# Side-chain replacements in a nanobody against a KTSC domain protein

The target is a bacterial KTSC domain-containing protein.

Target sequence: MRFEDVYFSKEDRYSIGLETDSGRYYISIPVSNGLVDYEEYYAIDTEQYKLFLGNKSAAIPFVEACRRHEHDDLLIQKPGTNRGTPV

Starting nanobody, numbered sequentially along the chain: EVQLVESGGGVVQPGGSLRLSCAASGFTISKSVMYWYRQAAGIERELIASIVWDGDTNYVKSVKGRFTISRDNSENTMYLQMNSLRAEDTGLYYCAKEPWDIDDDVPPDAPAYLYWGQGTLVTVSS

Folding the sequences together gives this model.
């Protein structure tokens, strides 16, 4: 898998991008478990990708839901046993 | 029909500069999401920079601060200004485009693919 960011929000701490091997779009958020920092990648469809790139504030409710673990079914990579928390 | 034609590649010394061009036809560049990719020998293509229709840009860490993506809407052309070039910047540089534009009605299950140019070669060597 190759995750390549197209947009990064420093203020709201998320990225929008493309996983180039499968062609899937994503939103990612940084997380930390105290030992490592990494990204959690959530699959979004093409309509969402276009919407979020055109209106960055429209992504915020989705990003916050990801932080609350309300979109775990969209995770491109399943979390391990020591899952981090959003940072 | 969508066409992307890169130009401006060449041989340059470390620390030098080049400006790449991507001439677009068959669509309006200011309504698109456009990318620059590069491919070093024996390696898969990598995204290095992007520009969205509203002008927002993004760069990978290895080029941030050295490369600048821009466009000239009257010429329907995208550019990549490359400064402080290093040997590891050597490769074939491609421009690419999302198949949809800002005005398109894009369904959720639309397939994800890119339109590609043929590439322009950049060689950084002393």

All structures and outcomes described here are computed predictions, and none comes from a laboratory measurement.

## CDR3 and the target's loops

The first candidate carries P99Y/P108H, both in CDR3, and ranks higher than the starting nanobody. P108 rests against the target's D45 and E47, whereas histidine keeps the E47 contact and adds a hydrogen bond that proline cannot make. P99 has no steady partner, and Y99 only grazes target Y25 and T46. The new bond may contribute, but the two effects cannot be separated. This candidate becomes the template, the best design so far, on which the next is built.

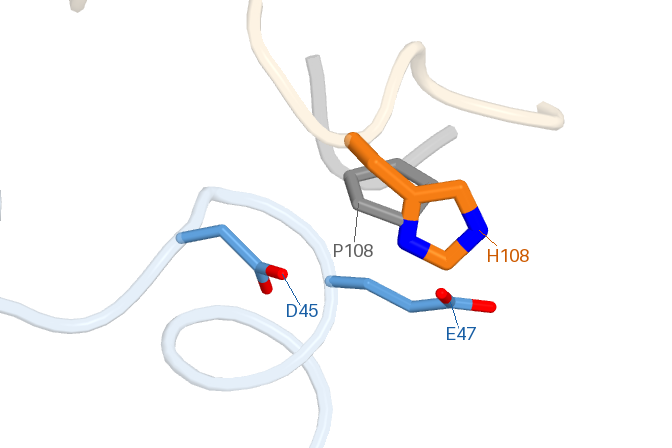
P108H beside target D45 and E47, with the old side chain in gray, the new one in orange and target residues in blue. Here and below, any dashes link polar atoms that lie close in one sampled model; a bond that most other predictions lack is treated as absent in the text.

D104Q/A112S, also in CDR3, is predicted to be deleterious and is set aside. Position 104 bonds to target K50 through its backbone, and glutamine preserves that link. A112 lies against target G23 and Y25 and shares a backbone hydrogen bond with G23, while serine retains only the Y25 contact. Separation from G23 is a plausible cause.

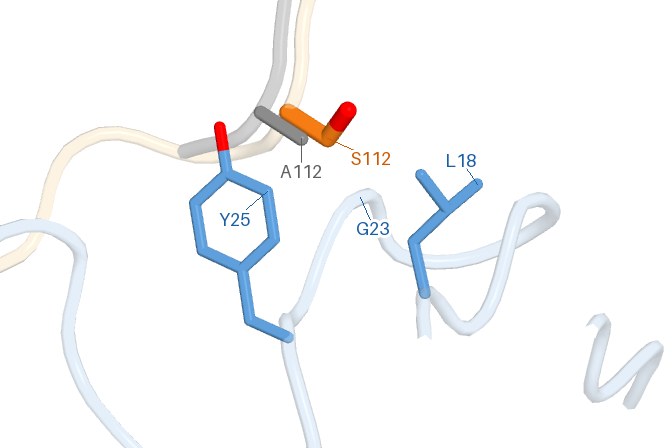
A112S with target L18, G23 and Y25.

## The target's strands and the neighboring helix

With N58Q/W100M, the design ranks lower than the template. In CDR2, N58 bonds to the backbone of target D5 and touches V6. The longer glutamine lies along V6, Y7 and F8 but gives up the bond. In CDR3, methionine covers target T46, Y49 and K50 as W100 does, without the indole's hydrogen bond to Y25. Either replacement could account for the predicted loss.

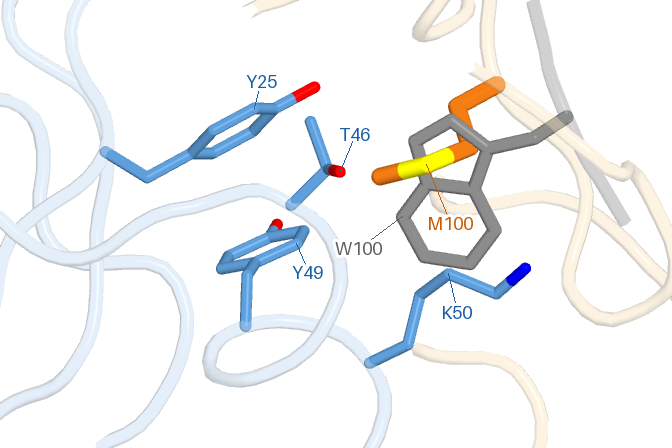
W100M among target Y25, T46, Y49 and K50.

The CDR1 replacement Y35N is predicted to be neutral, so the template stands. Y35 contacts target V6 and L18 and hydrogen-bonds to Y49, whereas the short asparagine hardly reaches V6. The nanobody's V33, S50 and V52 all gain contact with that valine, which may compensate for the missing ring.

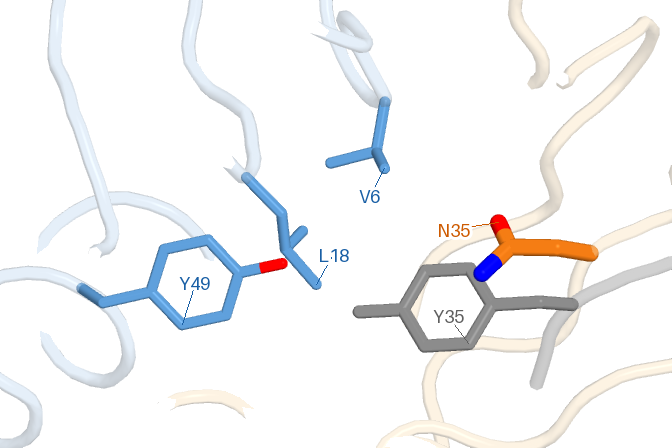
Y35N with target V6, L18 and Y49.

S50M/W100Y brings a large predicted loss. In the template, S50 of CDR2 bonds to the backbone of target V6, and W100 rests on the helix. The candidate cannot be placed reliably on the target, so its contacts are unknown. Methionine lacks the serine hydroxyl and may crowd the strand, although a cost from the tyrosine cannot be excluded.

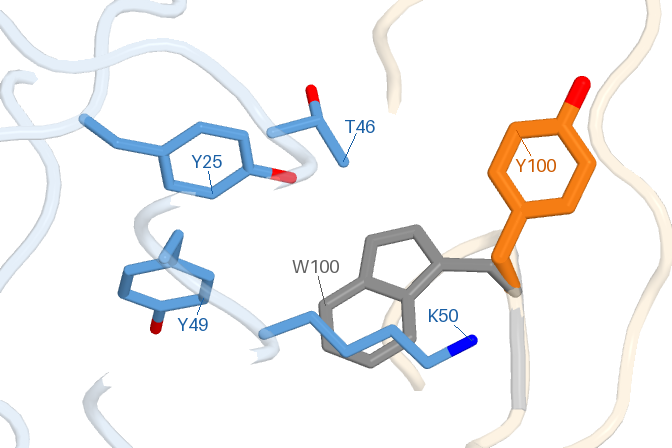
W100Y, laid onto the template's pose, with target Y25, T46, Y49 and K50.

## CDR3 and CDR2 around target Y25, K50 and L53

The CDR3 pair Y99L/D104S leaves the ranking about the same and is not retained. Leucine loses the tyrosine's faint contact with target Y25 and T46, while serine maintains the backbone bond to target K50. That bond persists with aspartate, glutamine or serine at 104, as suits an interaction made by the main chain.

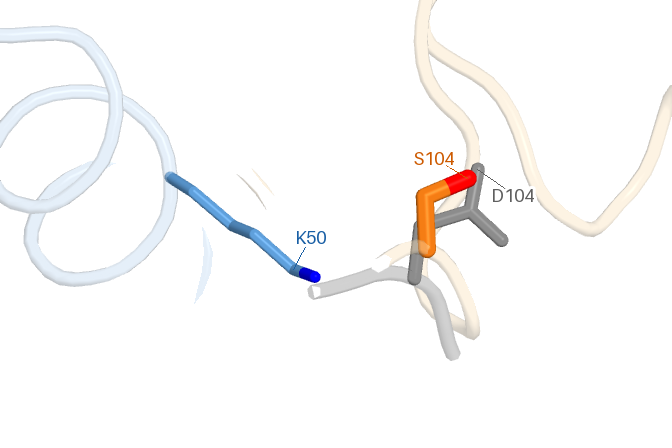
D104S beside target K50.

The calculation strongly disfavors V52N/E98F. In the template, V52 of CDR2 makes a nonpolar contact with target L53, and E98 of CDR3 hydrogen-bonds to target Y25. No dependable arrangement emerges for the candidate. A polar amide may be a poor partner for leucine, and phenylalanine offers bulk with no group to replace the bond, but neither explanation is tested alone.

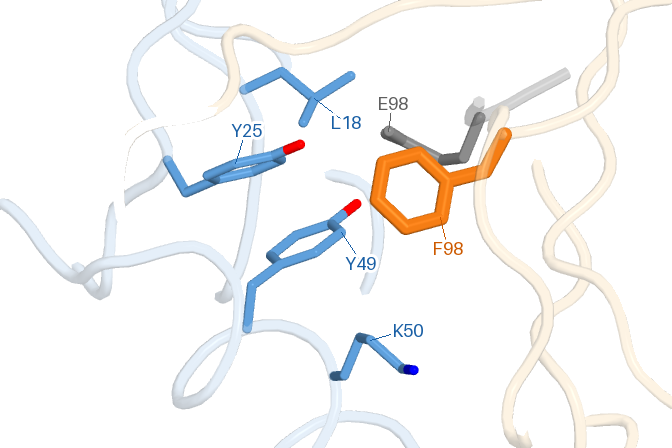
E98F with target L18, Y25, Y49 and K50.

W100F on its own ranks level with the template, which stays unchanged. Phenylalanine loses the hydrogen bond to target Y25 but still covers T46, Y49 and K50. The bond therefore appears dispensable when a nonpolar ring occupies this site, and its absence alone is unlikely to explain the result for N58Q/W100M.

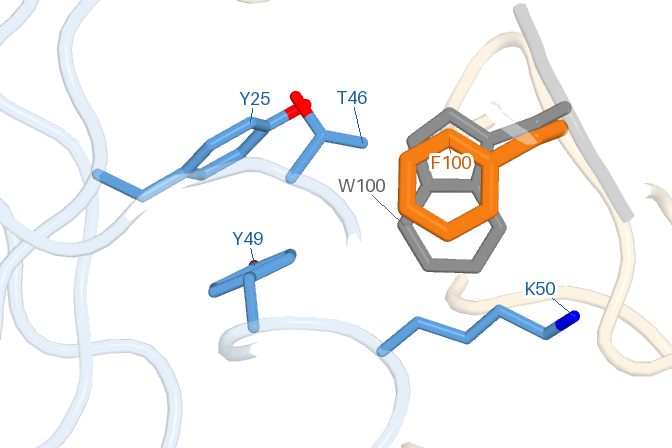
W100F among target Y25, T46, Y49 and K50.

For E98H the prediction is neutral, and glutamate stays. Histidine preserves both the contact and the hydrogen bond with target Y25, and also reaches L18. Position 98 thus seems to need no negative charge, and it can accommodate a ring that is able to hydrogen-bond.

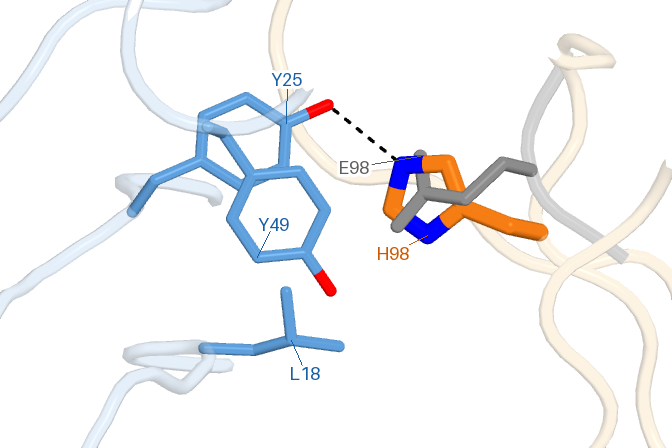
E98H with target L18, Y25 and Y49.

W53F, in CDR2, is favored by the calculation and enters the template. Tryptophan spans target K50, L53 and G54, while phenylalanine here touches only L53 and G54. Elsewhere, the nanobody's S50, E98 and V106 gain contact with target V6, Y49 and K50, respectively, although hydrogen bonds to target E4 and V6 disappear. The smaller ring may let the surrounding loops settle more closely.

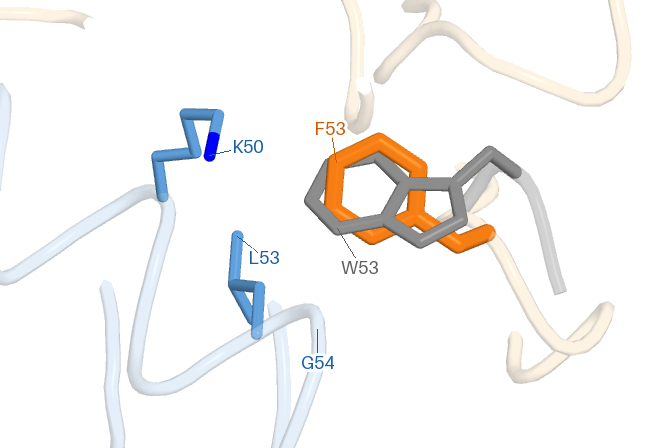
W53F against target K50, L53 and G54.

## CDR3 between target Y25 and the acidic D45 and E47

H108P restores the starting proline with no appreciable change in rank, and the template keeps histidine. In this background H108 only brushes target D45 and E47, and proline rests against E47. The hydrogen bond seen in the first candidate is already absent from the template, a reminder that one modelled contact is a fragile explanation for a predicted gain.

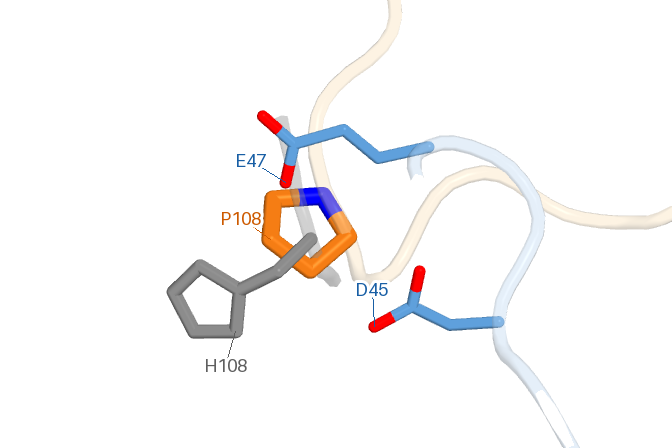
H108P beside target D45 and E47.

E98K ranks far lower. E98 bonds to target Y25 and lies against both Y25 and Y49, but the lysine candidate has no trustworthy placement. Since histidine is tolerated, removal of the negative charge is probably not the whole cause. A long, positively charged side chain may fit this site poorly.

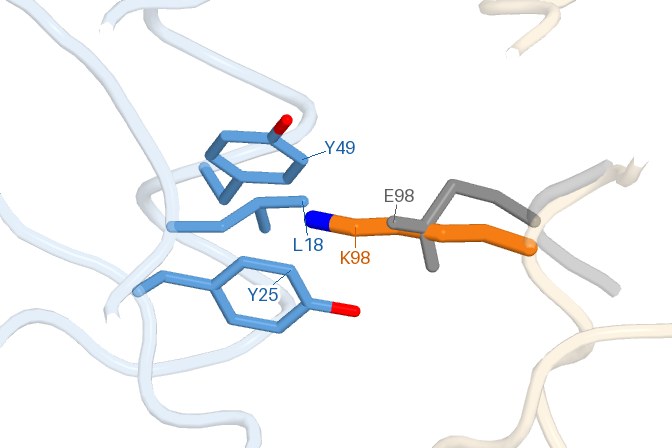
E98K, laid onto the template's pose, with target L18, Y25 and Y49.

Combining W100F/H108D gives a predicted gain, and both replacements are carried forward. F100 covers target T46, Y49 and K50 just as tryptophan does. Where H108 makes only marginal contact, D108 lies against target D45 and forms a backbone-to-backbone hydrogen bond with T46. Framework Y37 also regains its bond to target E4.

The aspartate sits near the like charges of target D45 and E47, so simple electrostatics does not explain the result. The earlier neutrality of W100F points toward H108D, but that comparison uses a different template, and the credit belongs to the pair.

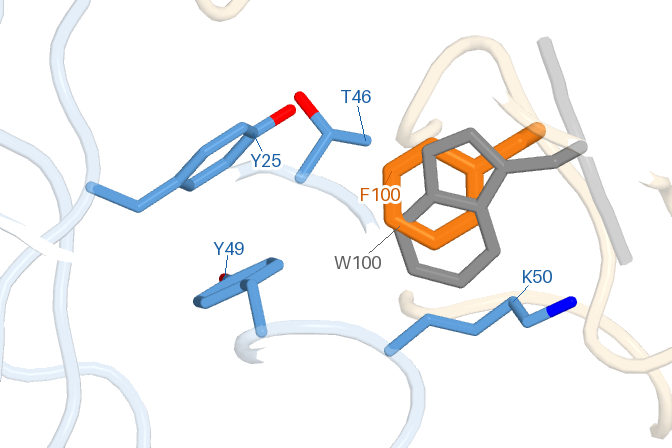
W100F with target Y25, T46, Y49 and K50.

## Polar contacts at target K56 and Y25

D56S/Y113K is predicted to be neutral and is not adopted. In CDR2, serine keeps the contact with target Y7 but loses the aspartate's salt bridge to K56. The nanobody's D54 also pairs with that lysine, which may soften the effect. In CDR3, position 113 only skims target Y25 with either side chain.

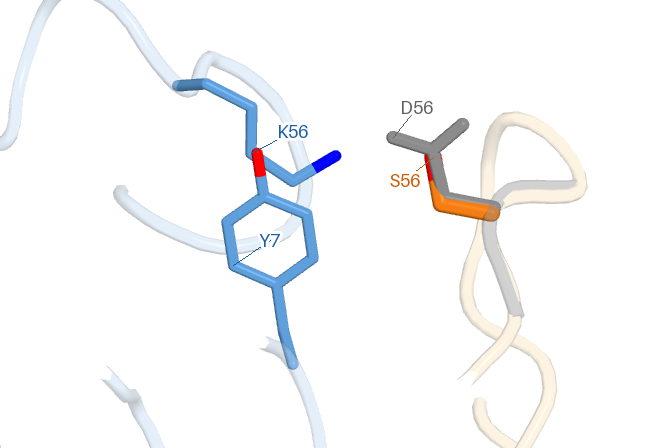
D56S with target Y7 and K56.

E98N neither raises nor lowers the rank appreciably, so E98 remains. The shorter asparagine no longer lies against target Y25 and Y49, yet it keeps the hydrogen bond to Y25. Glutamate, histidine and asparagine all make this bond, suggesting that it matters more than a negative charge or a particular shape.

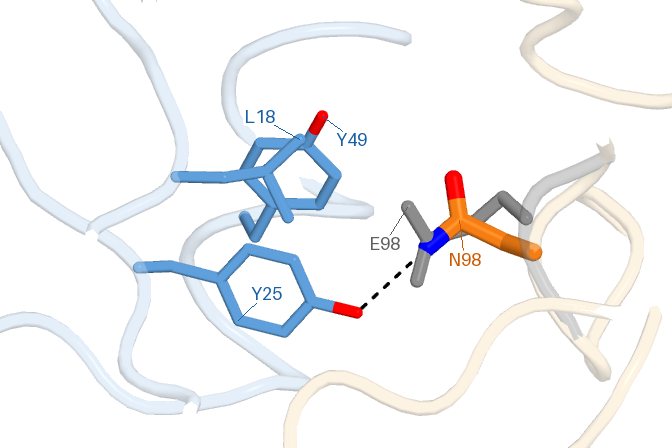
E98N with target L18, Y25 and Y49.

## Nonpolar contacts near target G54 and G23

The candidate F53I/A112Q is predicted to be strongly deleterious. In the current template, F53 covers target K50, L53 and G54, and A112 fits against target G23 and Y25, with a backbone bond to G23. Neither new residue holds a steady contact. Glycine leaves the target backbone exposed, and a flat ring or a methyl group may approach it more easily than a branched or long side chain.

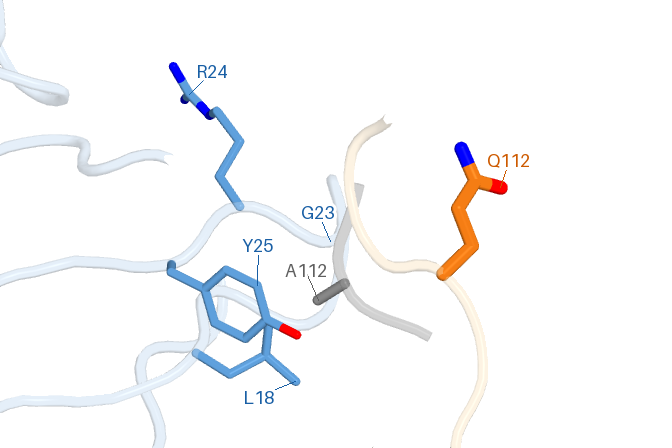
A112Q with target L18, G23, R24 and Y25.

F53T/P107E ranks far below the template. Threonine retains just a trace of the ring's contacts, at target L53. In CDR3, P107 lightly touches target T46 and E47, and glutamate grazes only T46. The missing ring is a likely contributor, though exchanging proline for an acid could also loosen the loop or repel target E47.

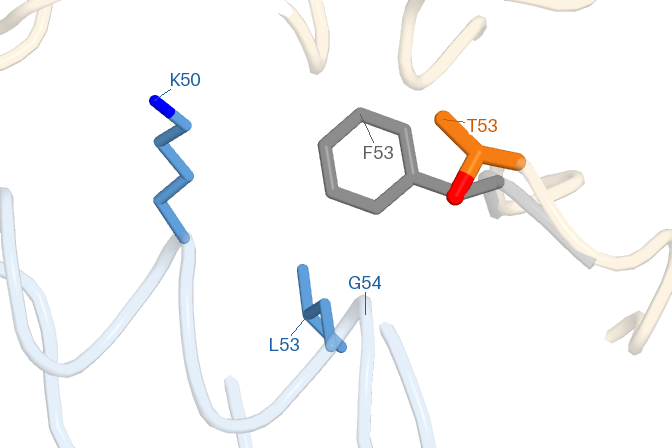
F53T against target K50, L53 and G54.

I102A/P111E, both in CDR3, produces a large predicted loss and is set aside. Alanine preserves the backbone bond from position 102 to target K50, whereas glutamate loses the proline's contact with target G23. That contact or the proline's rigidity may be important, but the isoleucine could also help support the loop.

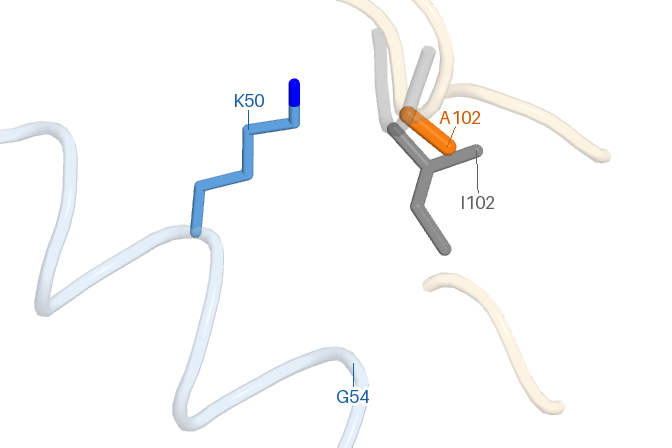
I102A with target K50 and G54.

## What the target asks of a binder

The best design overall is the template established by W100F/H108D. It differs from the start by W53F/P99Y/W100F/P108D, ranks far higher, and has a confidently predicted interface.

Final sequence: EVQLVESGGGVVQPGGSLRLSCAASGFTISKSVMYWYRQAAGIERELIASIVFDGDTNYVKSVKGRFTISRDNSENTMYLQMNSLRAEDTGLYYCAKEYFDIDDDVPDDAPAYLYWGQGTLVTVSS

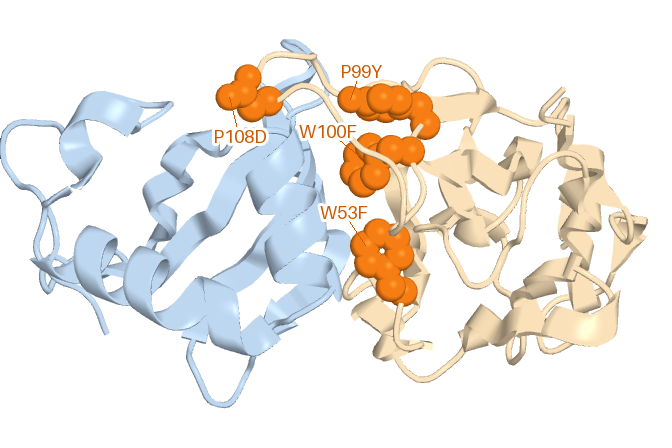
The final complex, with the target in pale blue, the nanobody in pale orange and side chains that differ from the start as orange spheres.

The predictions favor aromatic cover for the target helix from T46 to G54. Phenylalanine is preferred to tryptophan at nanobody position 53, and either serves at 100. Position 98 is best given a side chain that hydrogen-bonds to target Y25, with glutamate, histidine and asparagine all acceptable. The favored designs keep compact P111 and A112 against target G23, V52 against target L53, and the short polar S50 and N58 along the target strand at D5 and V6.

The CDR3 backbone supplies further bonds, from 102 and 104 to target K50 and from 108 and 110 to target T46, and aspartate is acceptable at 108 despite its acidic neighbors. Framework Y37, E44, R45 and L47 engage target R2 and E4, and CDR2's D54 pairs with target K56, although none of these nanobody residues is varied. Positions 35, 56, 99, 104 and 113 show some latitude.

The clearest replacement to avoid is lysine at 98. On the less direct evidence of paired replacements, the predictions also argue against bulk at 50, polarity at 52, phenylalanine at 98, loss of the ring at 53 or 100, glutamate in place of P107 or P111, and larger polar residues at 112.